# Design review: a minibinder for an Actinomycetes antitoxin

The target was an antitoxin from Actinomycetes, possibly a single domain of it.

Target sequence: MAVELGDAQRRLGELIERVNRDHTEIEIVSGSASAVLMSKAEYDALVETSYLLSSPANARRLMSALQSVRETATRRNDPSRAP

Starting binder sequence: SKEEIVIRLADKAKPILQRLIEEAQKNPGNLKVLRAIVLLIKAVKAVAKELLEGKGGKISEETKKKVENFKKERGDDEEAKELAEEMLEILEEN

A model of the two together, with the target as the first chain:
Amino acid sequence: MAVELGDAQRRLGELIERVNRDHTEIEIVSGSASAVLMSKAEYDALVETSYLLSSPANARRLMSALQSVRETATRRNDPSRAP
Amino acid sequence: SKEEIVIRLADKAKPILQRLIEEAQKNPGNLKVLRAIVLLIKAVKAVAKELLEGKGGKISEETKKKVENFKKERGDDEEAKELAEEMLEILEEN
């Protein structure tokens, strides 16, 4: 979603709320230049992810996040865990 | 069962995440790929939580937004799009 500078200036509070609520980014356009508005939480997650990808050991941590989800469901699906 | 659905989603998400990680490592400054990685992990975790822990209408809306954001980011990637659409169908059925 792109917003002209003048509109962004008038709506900045609304746009900040929107990017935080919707977990999206907004492009703010001023002539031939542009910038991206995003939530701080999303920016921090991107920085952390970039750091994790700096080494093979850390990249494997990202894969383990999905493996952990799978393992939780597998344990719940185990018949031996019936109440 | 809901547990079997979560296992299937995780199994489908793994090759997509692996490919995204490889893309990010080849192009470290590509924020779109980094964002896709974050969105995929968040979406799968949120859907799994909904299926395994049950009810929450407000949680379902937030989970839908996470899946939709991932779909928007990787809309040109057929495997990613198919996974996102499957997750949305699951959320609508629950």

All structures and binding effects below are computed estimates that only experiments could confirm.

## The target's polar edge and central hydrophobic surface

Our calculations indicated that the binder replacements A48L and K65E together disfavored complex formation. Binder A48, in helix 2, had only grazed target V69, while binder K65, in helix 3, had formed a salt bridge with target D22 near target R21. Glutamate would repel D22 even as it suited R21, but the variant had no reliable pose to show which effect mattered. The starting design remained the parent sequence.

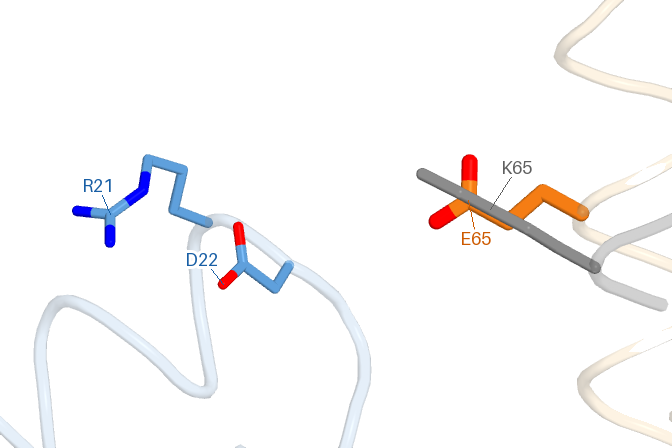
K65E beside target R21 and D22, with the old side chain gray, the new one orange and target residues blue, as in all close-ups. Here and below, any dashes link polar atoms that lie close in one sampled model; the discussion ignores those that don't recur across predictions.

What E4Y and I37M produced was essentially unaltered predicted binding. In binder helix 1, tyrosine gave up the faint contact that E4 had made with target N77. In helix 2, methionine lay against target L62, whereas I37 had met target T49. The binder shifted and traded other contacts, suggesting a rearrangement without net benefit. Neither replacement was kept.

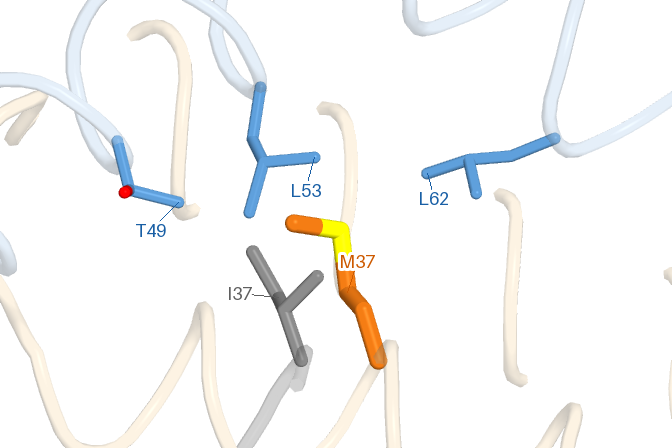
I37M with target T49, L53 and L62.

K14E with I37A seemed, in the prediction, to hurt binding. Binder K14, in helix 1, had rested against target M63 and L66 and hydrogen-bonded to target Q67. Glutamate offers less hydrocarbon and cannot donate that bond, while alanine would probably fall short of target T49. Either loss could explain the lack of a dependable pose, and both replacements were dropped.

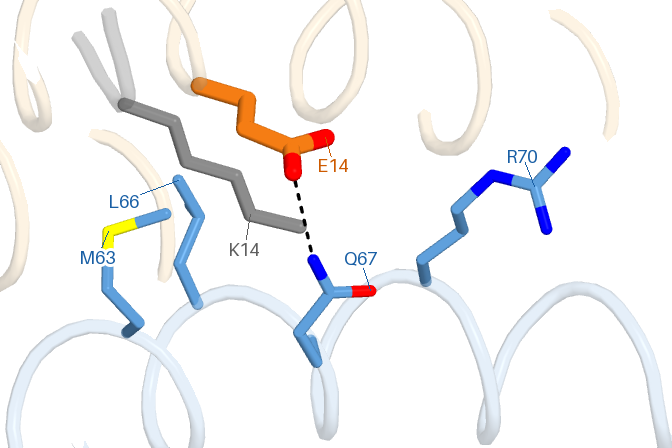
K14E with target M63, L66, Q67 and R70.

When introduced into the binder, I21W and A48S impaired predicted binding. Binder I21, in helix 1, had fitted among target L53, L62 and M63, where a rigid indole may have been too bulky. Serine at 48 brought a hydroxyl toward the nonpolar target V69. No trustworthy pose emerged to test either explanation, and the parent sequence stood.

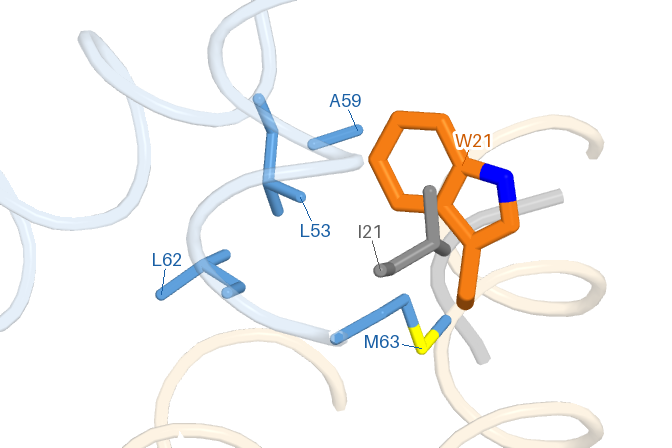
I21W with target L53, A59, L62 and M63.

## The two ends of the helical face

Our calculations indicated that E4L and L34T together favored complex formation. Binder L4 settled against target N77, which the glutamate had scarcely reached. In helix 2, L34 had contacted target S50, and T34 met both T49 and S50, a small polar patch that plausibly suits a compact hydroxyl side chain. Binder L31 also gained contacts with target Y43 and L46, and binder Q25 hydrogen-bonded to the backbone of target L53. The pair shared the credit, and this variant became the parent sequence.

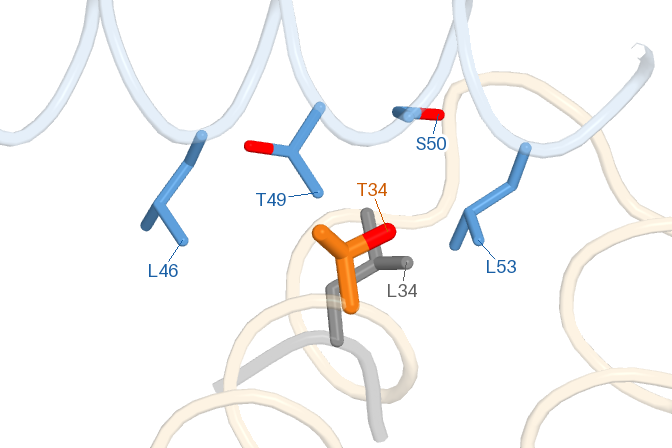
L34T with target L46, T49, S50 and L53.

The result of E53N and E78P was about the same computed binding. Binder position 53, in helix 2, only brushed target R76 as either residue, and position 78, in helix 4, made no lasting target contact before or after. Their peripheral location probably explains the indifference, although a few contacts changed elsewhere. The parent sequence was retained.

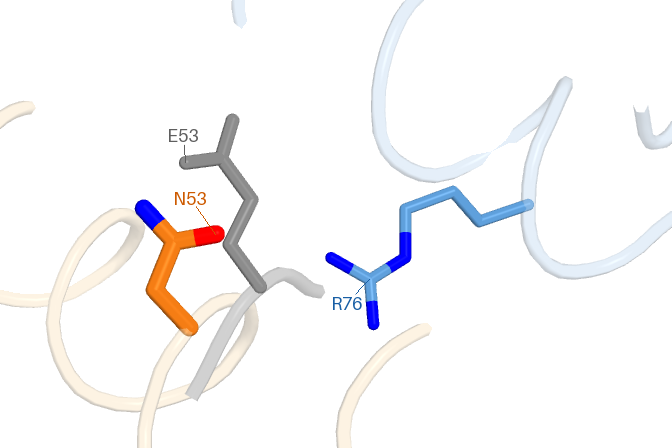
E53N with target R76.

L17I with V44Y seemed not to matter for predicted binding. In binder helix 1, L17 had touched target M63 and L66, but isoleucine kept only M63. In helix 2, tyrosine preserved the contact of V44 with target L66 and extended to V69. The gain and loss may have offset each other, and neither replacement was carried forward.

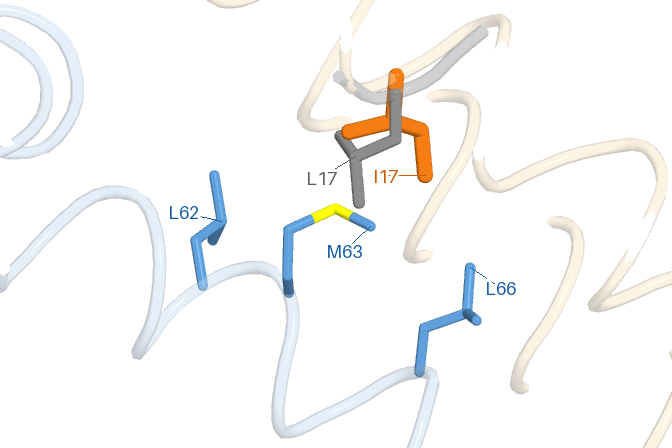
L17I with target L62, M63 and L66.

Once introduced, D11Y and T34V weakened modelled binding. Binder D11, in helix 1, had packed against target R70 and formed a salt bridge with it, whereas the uncharged tyrosine hardly reached it. Binder V34 kept target T49 and S50 and added L46, but lacked the hydroxyl of threonine. The lost charge pair was a plausible cause, though the two effects were not separated. Both replacements were discarded.

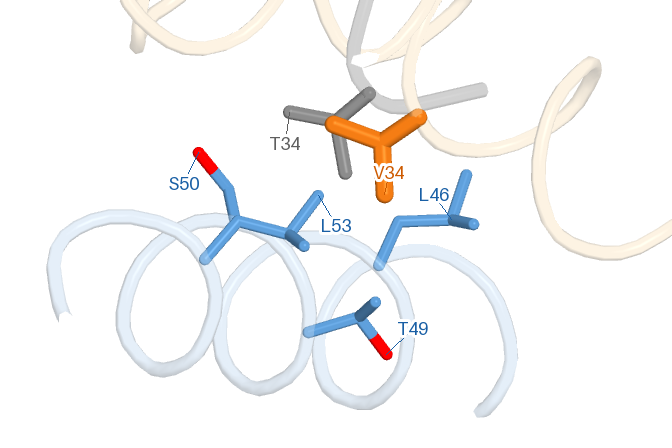
T34V with target L46, T49, S50 and L53.

## The surface around target L53, L62 and L66

Our calculations indicated that I21M and I41M were roughly neutral toward complex formation. Binder M21 kept the isoleucine's contacts with target L62 and M63 and added L53 and A59. In helix 2, position 41 moved from target L62 to A65 and L66. Flexible hydrophobic chains apparently fitted, but binder Q25 lost its hydrogen bond and binder L31 lost target Y43 and V47, perhaps cancelling the gain. The parent sequence was unchanged.

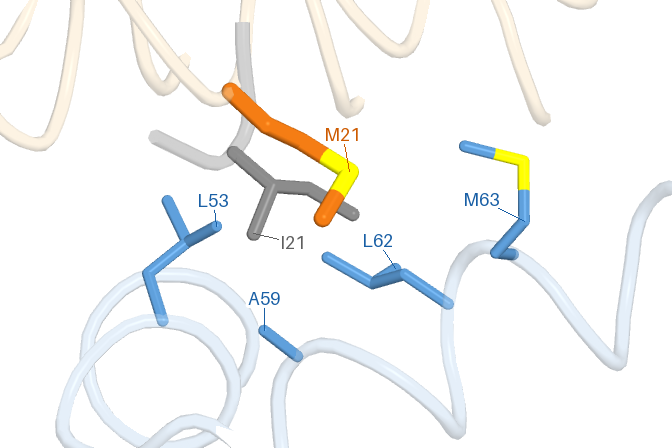
I21M with target L53, A59, L62 and M63.

What I7Y and I21Y produced was much weaker predicted binding. Binder I7, in helix 1, had nestled against target R70, A73 and T74, and binder I21 against target L62 and M63. The variant had no credible pose. Position 21 had now accepted methionine but fared poorly in both variants with an aromatic ring, which suggested limited room, although each ring came with a second replacement. The pair was not kept.

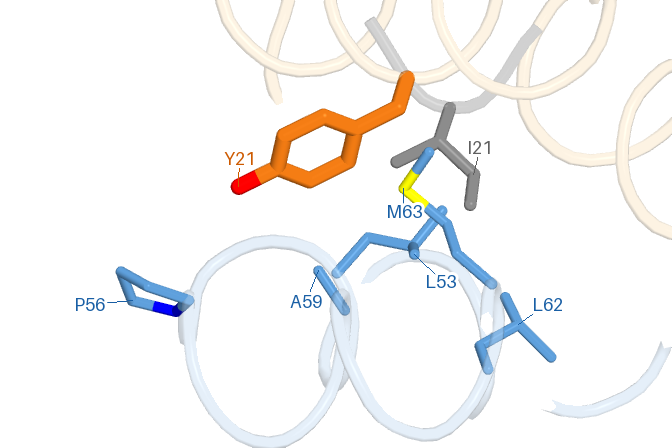
I21Y with target L53, P56, A59, L62 and M63.

I37L with L52I appeared to make little difference to computed binding. Binder position 37 stayed in marginal contact with target L53 and L62. In helix 2, I52 packed against target A73 and R76 as leucine had, though without the backbone hydrogen bond to R76. Exchanging these isomers preserved the hydrophobic bulk, which was probably enough. The parent sequence stayed in place.

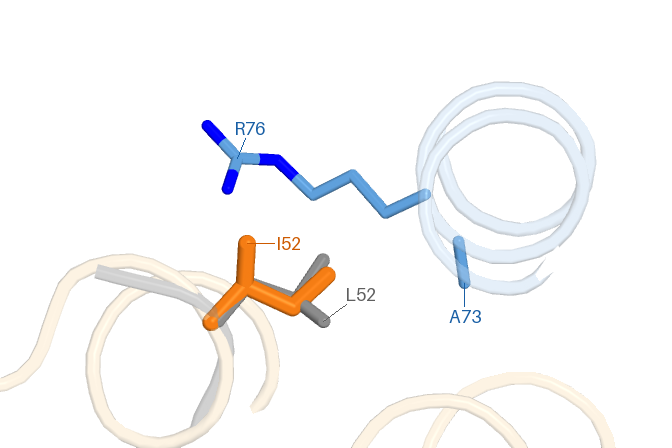
L52I with target A73 and R76, the old binder laid onto the new pose.

When introduced together, A24M and A48M improved predicted binding. Both binder alanines had barely reached the target, A24 in helix 1 near L53 and A48 in helix 2 near V69. M24 now covered target S50 and L53, and M48 covered target L66 and V69, so the longer chains probably filled vacant space. Length alone was no guarantee, since leucine at 48 had fared poorly alongside K65E. Both methionines entered the parent sequence, their separate contributions unknown.

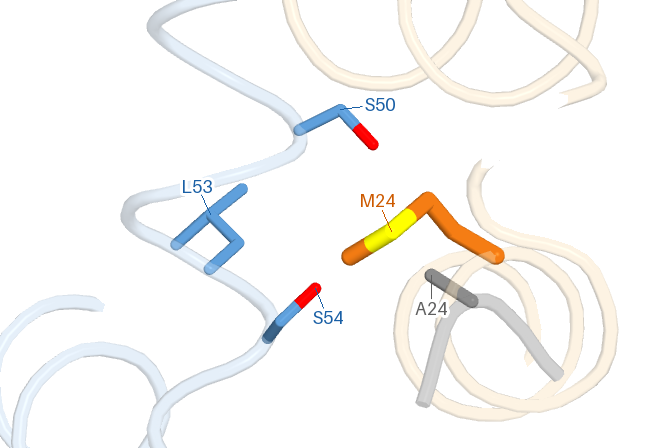
A24M with target S50, L53 and S54.

Our calculations indicated that L17Q and L31G strongly disfavored complex formation. Binder L17 had lain against target L62 and M63, and binder L31 against target Y43, L46 and V47. Glutamine put a polar amide on a greasy surface, while glycine removed a side chain and could loosen the helix. No reliable pose remained, consistent with a need for hydrophobic cover at one or both sites. Neither replacement was adopted.

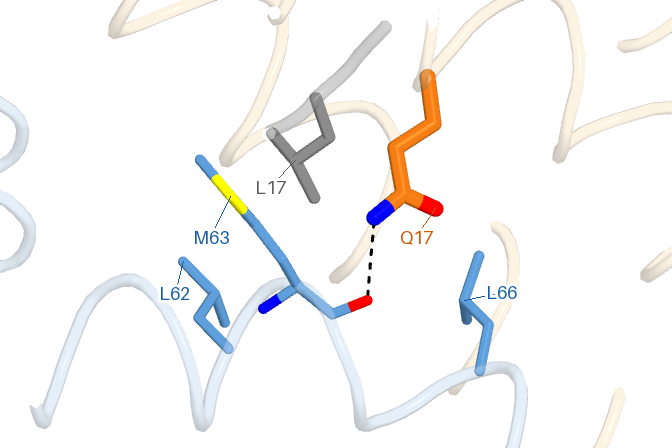
L17Q with target L62, M63 and L66.

## The polar and charged margins

The outcome of T34L and K71F was far weaker computed binding. Binder L34 touched the same target residues as threonine, L46, T49 and S50, and position 71, in binder helix 3, had no stable target contact as either residue. Binder R35 lost its contact with target L46, but the contacts did not explain so large a drop. Every comparison at 34 had favored threonine, though always with a second replacement present. The parent sequence was kept.

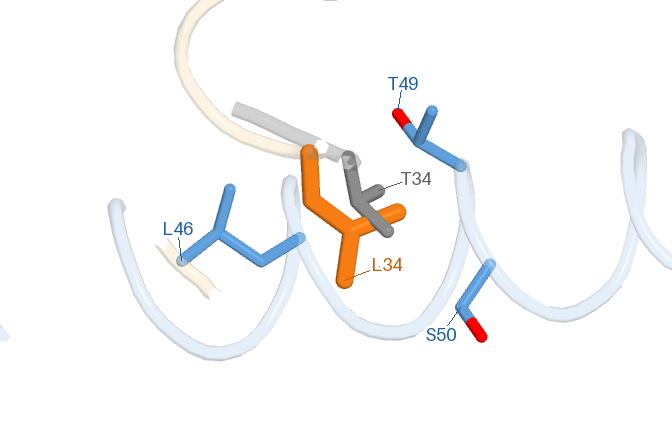
T34L with target L46, T49 and S50.

E3M with R35K seemed, by prediction, to help binding. In binder helix 1, M3 retained the glutamate's packing against target A73, R76 and N77 but gave up its salt bridge with R76. In helix 2, K35 reproduced the arginine's packing against target E25 and L46 and its salt bridges with target E25 and E42. An unfavorable approach of binder E73 to target E25 also disappeared. That relief, or better nonpolar packing by methionine, may have contributed, but the contacts gave no clear answer. This variant became the parent sequence.

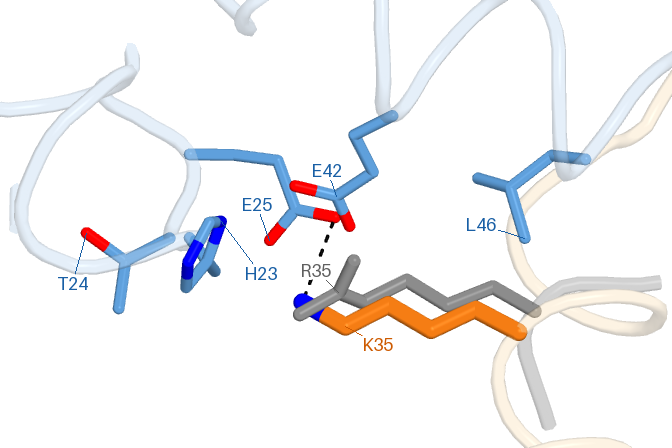
R35K with target H23, T24, E25, E42 and L46.

When introduced into this binder, D11P and I41E severely impaired predicted binding. Proline removed the salt bridge between binder D11 and target R70 and probably distorted helix 1. Glutamate placed a charge where binder I41 had packed against target L62. Either could account for the absence of a convincing pose, and both were rejected.

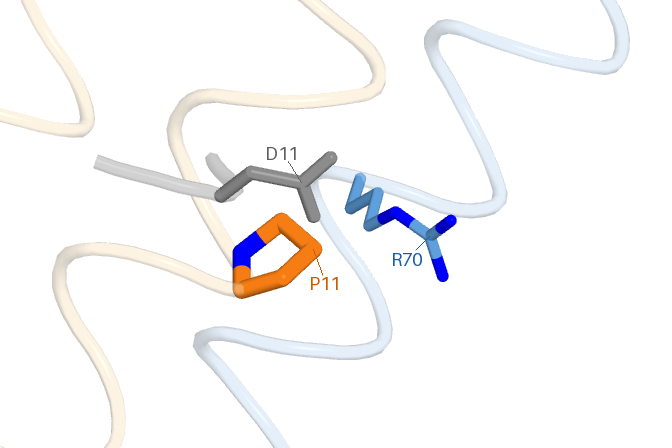
D11P with target R70.

## The resulting complex

The best design carried E3M, E4L, A24M, L34T, R35K and A48M. Its predicted binding was far better than that of the starting design, and its interface was modelled with confidence.

Final binder sequence: SKMLIVIRLADKAKPILQRLIEEMQKNPGNLKVTKAIVLLIKAVKAVMKELLEGKGGKISEETKKKVENFKKERGDDEEAKELAEEMLEILEEN

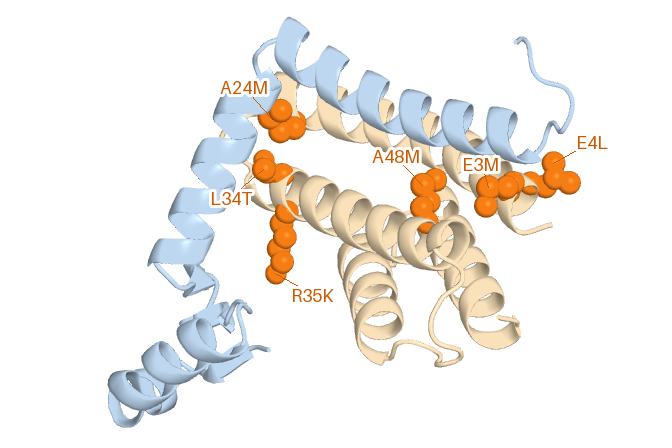
The whole final complex, with the target pale blue, the binder pale orange and side chains that differ from the start as orange spheres.

## What this target wants from a binder

The predictions favored two binder helices presenting mostly aliphatic side chains along the target's helical surface. Binder L31 covered target Y43, L46 and V47, binder M24 and I37 met target L53, binder L17 and I41 met target L62, and binder M48 reached target L66. At the far end, binder M3, L4, V6 and I7 lay along the target stretch from R70 to N77. Methionine was favored at 24 and 48 together, where alanine had fallen short.

The favored polar residues each had a partner: a positive charge at binder 35 for target E25 and E42, aspartate at 11 for target R70, lysine at 14 for target Q67, and threonine at 34 beside target T49 and S50. Binder Q25 and the backbones of binder P28 and L52 added hydrogen bonds.

The predictions argued against aromatic rings at binder 7 and 21, polar or charged side chains at 17 and 41, glycine at 31, glutamate at 14, and loss of the aspartate at 11. Aliphatic exchanges at 17, 21, 37, 41 and 52 were tolerated when they roughly preserved size, without predicted gain. Because every variant carried two replacements, each preference for a single position remains an inference.